A glutamate in the middle of an acidic helix is the most distinctive residue of this site on FliS, a flagellar protein from an unclassified Hydrogenobaculum. The binder is an antibody Fv, with its heavy chain (HC) and light chain (LC) each numbered sequentially. All structures and outcomes here are inferred from computational predictions, not measured.

Target: MYQNLKDSYVENMLFSANPLQLIIIAYDKAIEFMELAIEAIDAGLDNIDNLIKKCEYITKATEAVAILHDSLNFEKGGQVAKDLSNFYRVILEGLLIANQKNDKELLQNMIMMLSGVKQAWEELERREYGSKSVATEKAAPAV

Starting Fv: VH: QVQLQQSGTELVMPGASVKMSCKASGYTLTSYDMHWVKQRPGQGLEWIGSIKPKDGSTSHNEKFKGKATLTVDESSSTAYMQLSSLTSEDSAVYFCSRYRISSKSLDYWGQGTSVTVSS VL: DIVLTQSPAILSVSPGERVSFSCRASQNIGFYLHWYQQRTNESPRLIIKYYNRLESGIPSRFSGSGSGTDFTLSINSVESEDIADYYCQQVLELPYTFGGGTKLELK

Folding the sequences together gives this model.
Amino acid sequence: MYQNLKDSYVENMLFSANPLQLIIIAYDKAIEFMELAIEAIDAGLDNIDNLIKKCEYITKATEAVAILHDSLNFEKGGQVAKDLSNFYRVILEGLLIANQKNDKELLQNMIMMLSGVKQAWEELERREYGSKSVATEKAAPAV
Amino acid sequence: QVQLQQSGTELVMPGASVKMSCKASGYTLTSYDMHWVKQRPGQGLEWIGSIKPKDGSTSHNEKFKGKATLTVDESSSTAYMQLSSLTSEDSAVYFCSRYRISSKSLDYWGQGTSVTVSS
Amino acid sequence: DIVLTQSPAILSVSPGERVSFSCRASQNIGFYLHWYQQRTNESPRLIIKYYNRLESGIPSRFSGSGSGTDFTLSINSVESEDIADYYCQQVLELPYTFGGGTKLELK
Repeated sequence: MYQNLKDSYVENMLFSANPLQLIIIAYDKAIEFMELAIEAIDAGLDNIDNLIKKCEYITKATEAVAILHDSLNFEKGGQVAKDLSNFYRVILEGLLIANQKNDKELLQNMIMMLSGVKQAWEELERREYGSKSVATEKAAPAV
Repeated sequence: QVQLQQSGTELVMPGASVKMSCKASGYTLTSYDMHWVKQRPGQGLEWIGSIKPKDGSTSHNEKFKGKATLTVDESSSTAYMQLSSLTSEDSAVYFCSRYRISSKSLDYWGQGTSVTVSS
Repeated sequence: DIVLTQSPAILSVSPGERVSFSCRASQNIGFYLHWYQQRTNESPRLIIKYYNRLESGIPSRFSGSGSGTDFTLSINSVESEDIADYYCQQVLELPYTFGGGTKLELK
């Protein structure tokens, strides 16, 4: 038992050191919190517990996107970093509006937008790290 | 509270078609994609495909293209799968399941619809 | 298609014993692996997502580990309610695929 827990802990540390996987995990967390906000709205906001959950989940989604935004490297990322910055600001604005208006459709649209960009990170991660155990090393992106 | 209620057992002739239903309750159907999974006795689980209820778009395992047709009726909160040109290989239990985008996981499953194709 | 190979096909244990299930992928799938439990005459139930994240409502005796191509599901003290088939699933790329399953049974 202890030996297996130690092995898992070490593997999680090594796995978490992959910078592209960390970005992908942050996207997943943002999307998950938006999904949970939708579920809170579906459960009925006339119940105060659901209203509190909705606000908390949107706040957590906002924090995850803010971390992604604050982690951008404009020096190395150039136009890609600028495009991502604009994208994250649109999402952050949308989260504010969705929280204010309890707008499930806006949340769903932002989930789709984040999922689309996440797919690009996943393809890059496969090229740089998923395939790397059998292929040549390539430089990680600055963003 | 989330429930996926599937239609009952089907006993069908070879070459026929069958249409099964999956009624969603406890959540808004259009908020999540619906996935379908086949389970033959002793052969485990096989992913058939998915449908986005919001716009009706589908994705299929190549093995099931032309075999399975996926649709939704938003007004009744019901997803459907139609299997065509049935053979004995199609005898299985078929599950619908709710797909969560954040983890790409199937977090709620229907009880399954058993299809038996008489030989 | 990504092939998942689960071993062994059957695990026989006594209550309270620790058990481990193996799932091997035909290519590196990163952390994109889930585990499902299916009791006799029931539908599958998600227990572990992204190889090591315990799903809400699942007992803490379940845990997951591994990465890349080799993944392990563990139960640190088997209870009678844990008797089921266990399946891994990869979600790196379409078509999503499942392992062949491992049956857990009591001695």

That glutamate is the target's Glu35, flanked by Asp28, Glu32, Glu39 and Asp42. The Fv starts with CDR-H3 over Glu35, CDR-H1 near Asp42, and CDR-L1 reaching toward Glu122 on another helix.

## Mutant 1: HC 98 and 102

Looking at HC arginine 98 to lysine with HC serine 102 to histidine, the predicted binding verdict is strongly unfavorable. HC Arg98 forms a salt bridge with the target's Glu39, while HC Ser102 nestles against Ile31 and Glu32 and hydrogen-bonds to Glu35 through both backbone and side chain. The mutant has no reliable placement, and either substitution could be responsible.

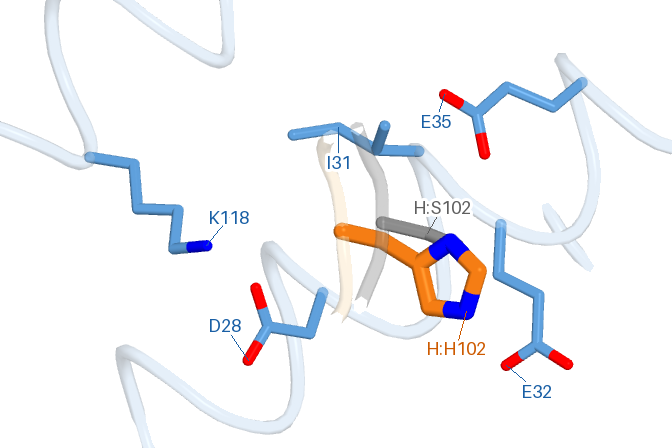
HC serine 102 to histidine near the target's Ile31, Glu32 and Glu35, with the old side chain gray, the new one orange and target residues blue. Each close-up shows one of several predicted models, with close polar atoms joined by dashes; only those that persist from model to model count as bonds in the text.

## Mutant 2: HC 102 and LC 32

HC serine 102 to phenylalanine with LC tyrosine 32 to leucine neither helps nor hurts predicted binding. However, the Fv docks differently. HC Phe102 lies against the target's Val80, Leu84, Ala120, Trp121 and Leu124, and LC Leu32 touches Met113, whereas the tyrosine hydrogen-bonds to Glu122. The tie therefore doesn't show that phenylalanine fits the original site, and the starting design stays.

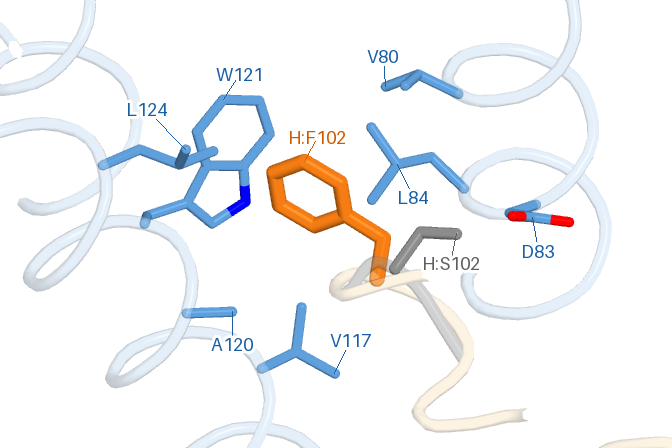
HC serine 102 to phenylalanine near the target's Val80, Leu84 and Trp121, with the old binder laid onto the new pose.

## Mutant 3: HC 102

Consider HC serine 102 to asparagine. Relative to the best design so far, predicted affinity drops sharply. Serine's hold on the target's Glu35 gives way to an uncertain pose. Asparagine can hydrogen-bond too, so polarity alone seems insufficient, and the space beside Ile31 and Glu32 may be too tight.

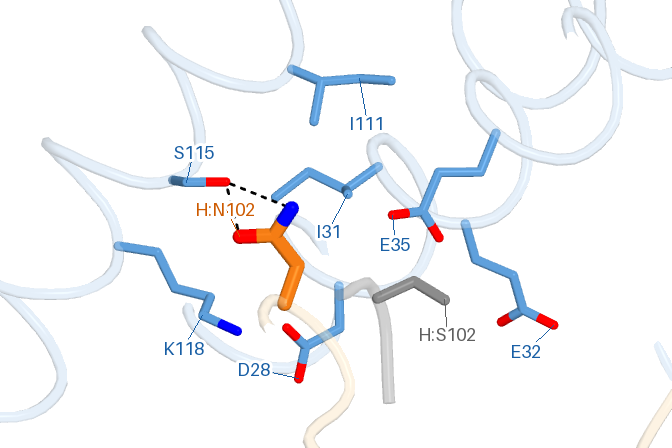
HC serine 102 to asparagine among the target's Ile31, Glu32 and Glu35.

## Mutant 4: HC 102

The HC serine 102 to aspartate form is predicted to perform far worse than the best design so far. Again no dependable pose emerges. Besides adding bulk, aspartate would replace a hydrogen-bond donor with a negative charge beside the target's Glu32 and Glu35.

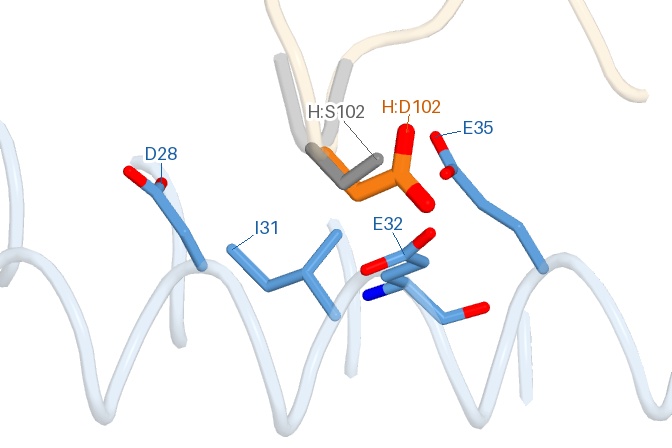
HC serine 102 to aspartate, laid onto the earlier pose beside the target's Asp28, Glu32 and Glu35.

## Mutant 5: LC 32 and 92

The model says LC tyrosine 32 to serine with LC leucine 92 to tyrosine weakens the interface. LC Tyr92 keeps leucine's packing on the target's Arg126 and adds hydrogen bonds to it and Glu123, but LC Ser32 only grazes Glu122. The pose shifts, pulling HC Tyr32 off Glu35 and loosening LC Tyr50 from Asp28. The losses apparently outweigh the new bonds.

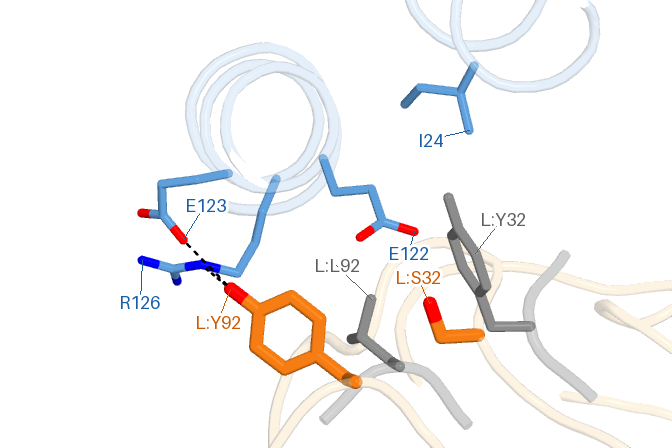
LC leucine 92 to tyrosine and LC tyrosine 32 to serine near the target's Glu122, Glu123 and Arg126.

## Mutant 6: HC 30 and LC 53

For HC threonine 30 to aspartate with LC arginine 53 to isoleucine, the predicted outcome is a loss of affinity. HC Thr30 brushes the target's Gln108, LC Arg53 pairs with Glu32, and neither replacement holds a contact. Losing the salt bridge is a plausible cause, though it isn't tested alone.

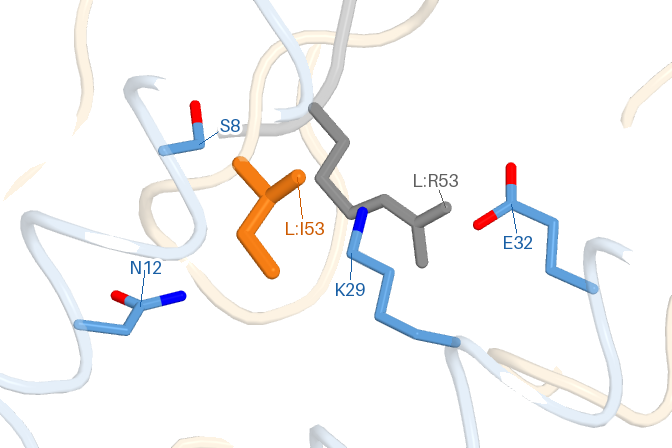
LC arginine 53 to isoleucine near the target's Lys29 and Glu32.

## Mutant 7: HC 102 and LC 30

With HC serine 102 to asparagine and LC glycine 30 to tyrosine, the computed verdict is strongly unfavorable. LC Gly30 only skims the target's Gln21, and the mutant cannot be placed reliably. Asparagine does this much damage alone, so we learn little about the tyrosine.

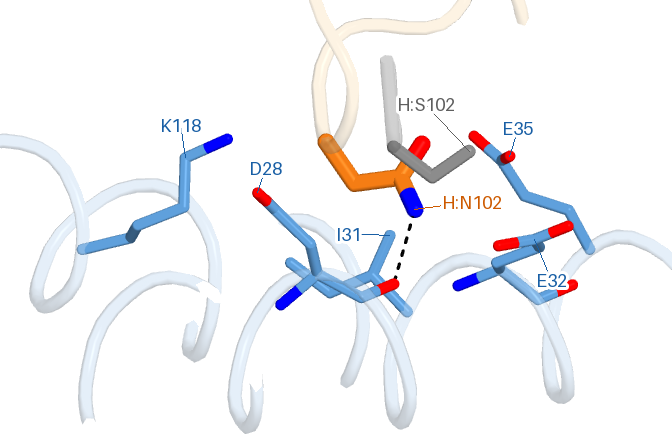
HC serine 102 to asparagine beside the target's Ile31, Glu32 and Glu35.

## Mutant 8: HC 32 and 54

HC tyrosine 32 to arginine with HC lysine 54 to glutamate hurts predicted binding. Arginine swaps tyrosine's packing and hydrogen bonding for salt bridges to the target's Glu35 and Glu39, while HC Glu54 gives up lysine's bridge to Glu105. In the shifted pose the LC gains contacts with Glu125 and Tyr129, but HC Arg100 loses Glu35 and HC Thr28 loses its backbone bond to Asp42. The new arginine may simply compete with the existing one.

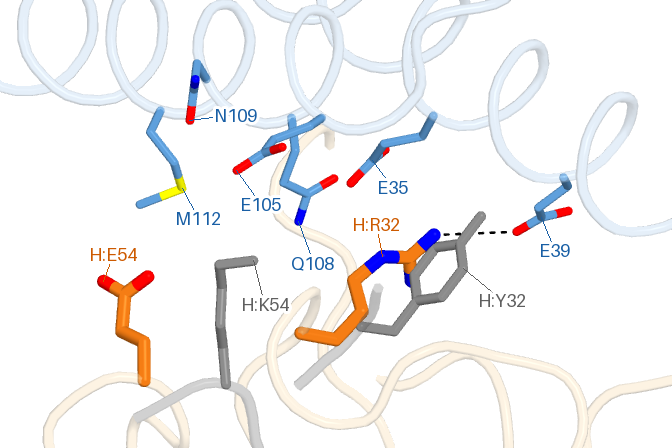
HC tyrosine 32 to arginine and HC lysine 54 to glutamate near the target's Glu35, Glu39 and Glu105.

## Mutant 9: HC 27 and 31

Consider HC tyrosine 27 to valine with HC serine 31 to threonine. Predicted affinity rises. HC 27 hardly touches the target's Asp42 either way, but HC Thr31 turns serine's glancing contact with Gln108 into a hydrogen bond. As the pose shifts, HC Thr30 bonds to Gln108 too, and LC Tyr32 loses its bond to Glu122. CDR-H1 may be better seated, though the credit can't be divided. Both substitutions carry forward.

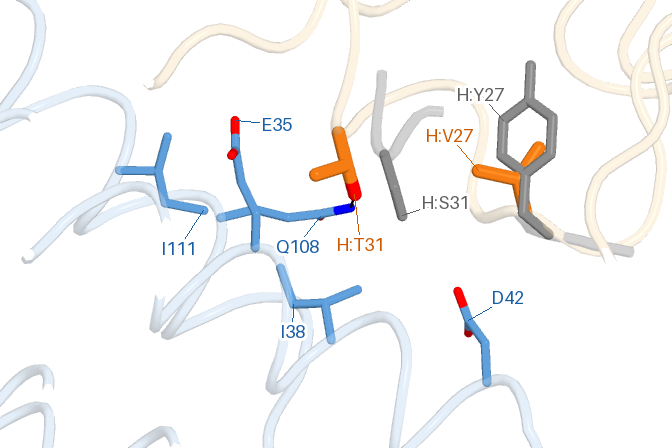
HC serine 31 to threonine and HC tyrosine 27 to valine near the target's Ile38, Asp42 and Gln108.

## Mutant 10: HC 104 and LC 92

The form with HC lysine 104 to phenylalanine and LC leucine 92 to valine is expected to perform far worse than the best design so far. Its pose is unresolved. HC Lys104 bridges to the target's Glu122, despite the nearby Lys118, whereas LC Leu92 has no lasting contact at this stage. That makes the lost charge the likelier culprit.

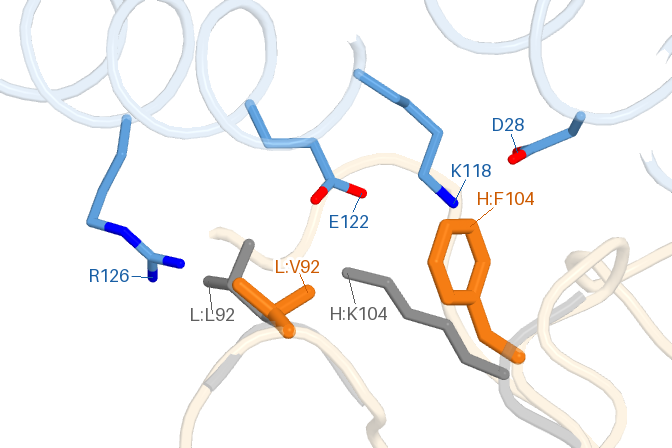
HC lysine 104 to phenylalanine and LC leucine 92 to valine, laid onto the earlier pose near the target's Lys118, Glu122 and Arg126.

## Mutant 11: HC 100 and 101

The model says HC arginine 100 to histidine with HC isoleucine 101 to valine greatly weakens the interface. No convincing pose remains. HC Arg100 bridges to the target's Glu35 and Glu39, a job that shorter, mostly neutral histidine probably can't do. HC Ile101 bonds to Glu35 through its backbone, which valine could in principle preserve.

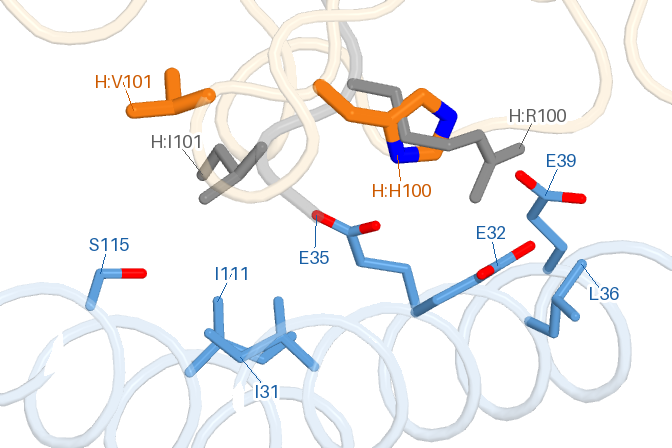
HC isoleucine 101 to valine and HC arginine 100 to histidine near the target's Ile31, Glu35 and Glu39.

## Mutant 12: LC 32

For LC tyrosine 32 to lysine, the predicted outcome is a gain of affinity. By now the tyrosine only brushes the target's Ile24, Glu122 and Glu125, while lysine makes a salt bridge with Glu122. A long, flexible, positive side chain seems to suit this acidic patch, and it is kept.

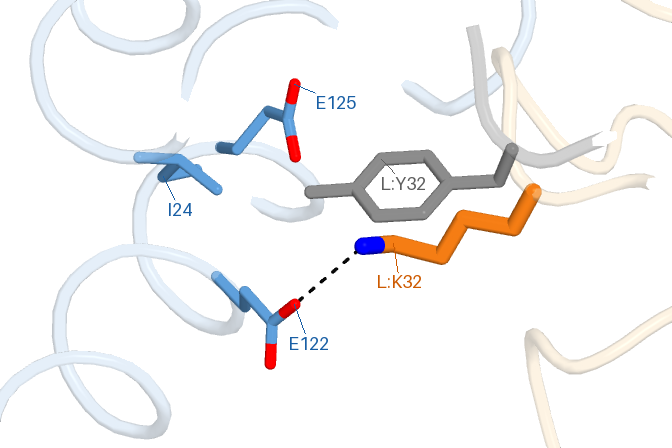
LC tyrosine 32 to lysine beside the target's Ile24, Glu122 and Glu125.

## Mutant 13: LC 30 and 31

Looking at LC glycine 30 to leucine with LC phenylalanine 31 to leucine, the predicted verdict is favorable. Where glycine makes no steady contact, LC Leu30 rests against the target's Glu125, Arg126 and Tyr129. LC Leu31 gives up most of phenylalanine's contact with Gln21. LC Asn28 gains a hydrogen bond to the Tyr129 backbone and HC Lys54 one to Asn109, although LC Lys32 lets go of Glu122. The added packing plausibly drives the gain, and both leucines carry forward.

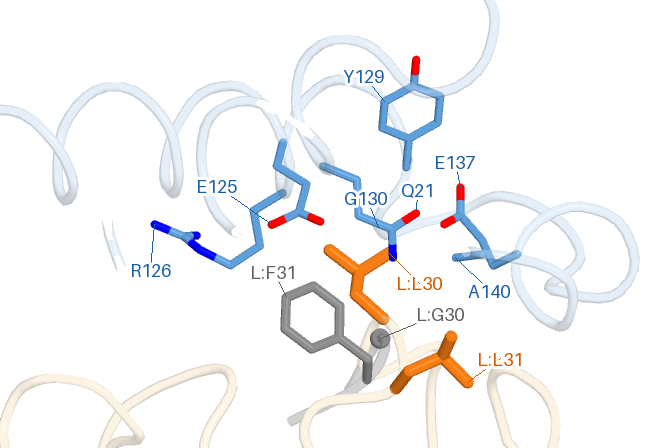
LC glycine 30 to leucine and LC phenylalanine 31 to leucine near the target's Gln21, Glu125, Arg126 and Tyr129.

## Mutant 14: HC 28

HC threonine 28 to glutamate hurts computed binding. Threonine hydrogen-bonds to the target's Asp42 and Lys104. Glutamate pairs with that lysine but brings a like charge close to Asp42, and HC Thr30 loses Gln108. Even a new bridge from LC Glu93 to Arg126 doesn't compensate. A neutral hydroxyl probably serves these opposite charges better.

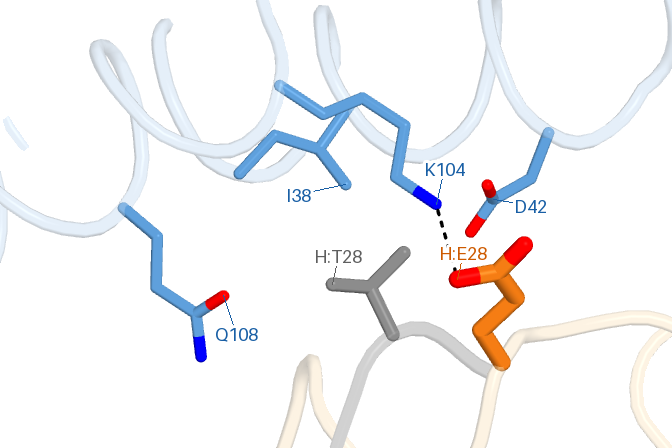
HC threonine 28 to glutamate beside the target's Asp42 and Lys104.

## Mutant 15: HC 32 and 104

Consider HC tyrosine 32 to phenylalanine with HC lysine 104 to glutamate. Expected affinity falls. Without the hydroxyl, HC 32 leaves the target's Glu39, and HC Glu104 faces Glu122 with a like charge instead of a salt bridge. The shifted pose restores bridges from HC Lys54 to Glu105 and LC Lys32 to Glu122, but drops the hydrogen bonds to Gln108 and Tyr129. Both substitutions may contribute.

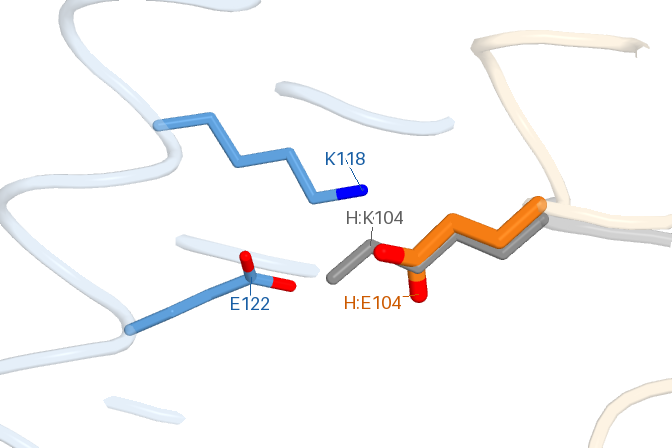
HC lysine 104 to glutamate near the target's Lys118 and Glu122.

## Mutant 16: HC 28 and 32

The form with HC threonine 28 to valine and HC tyrosine 32 to phenylalanine is predicted to perform far worse than the best design so far. Valine still touches the target's Asp42 but makes none of threonine's hydrogen bonds, and phenylalanine again loses Glu39. Bonds to Gln108 and Asn109 also go, despite new contacts with Ile25, Lys118 and Glu122. Removing both hydroxyls seems to unseat CDR-H1.

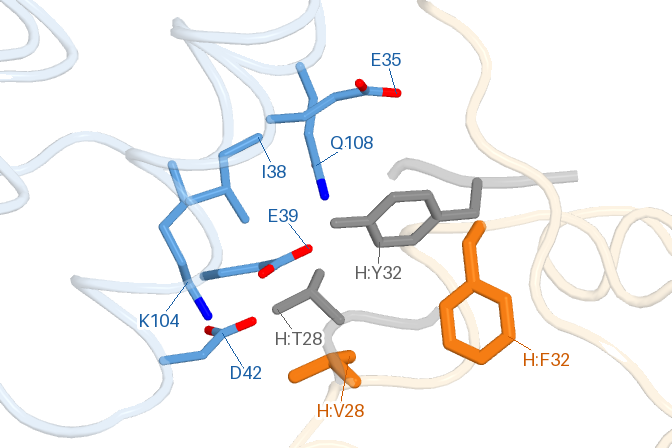
HC threonine 28 to valine and HC tyrosine 32 to phenylalanine near the target's Glu39, Asp42 and Lys104.

## What this target wants

The best design overall is mutant 13, combining HC Val27 and Thr31 with LC Leu30, Leu31 and Lys32. It has a confidently modelled interface and is predicted to bind far better than the start.

Final Fv: VH: QVQLQQSGTELVMPGASVKMSCKASGVTLTTYDMHWVKQRPGQGLEWIGSIKPKDGSTSHNEKFKGKATLTVDESSSTAYMQLSSLTSEDSAVYFCSRYRISSKSLDYWGQGTSVTVSS VL: DIVLTQSPAILSVSPGERVSFSCRASQNILLKLHWYQQRTNESPRLIIKYYNRLESGIPSRFSGSGSGTDFTLSINSVESEDIADYYCQQVLELPYTFGGGTKLELK

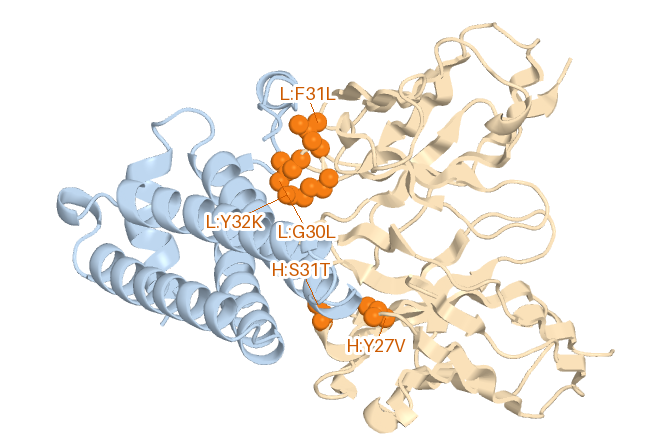
The final complex, with the target pale blue, the binder pale orange and side chains that differ from the start as orange spheres.

The predictions favor positive side chains facing the target's glutamates: HC Arg98 and Arg100 around Glu35 and Glu39, HC Lys104 at Glu122, and LC Lys32, which ends up paired with Glu125. At the center they favor a small serine at HC 102, with the CDR-H3 backbone bonded to Glu35.

In CDR-H1 they favor hydroxyls: HC Thr28 for the target's Asp42 and Lys104, HC Thr30 and Thr31 for Gln108, and HC Tyr32 for Glu39. At the other edge, leucine at LC 30 supplies packing against Glu125, Arg126 and Tyr129.

They argue against enlarging HC 102, placing carboxylates beside the target's acidic residues, stripping the CDR-H1 hydroxyls, or adding a salt bridge at the expense of established contacts.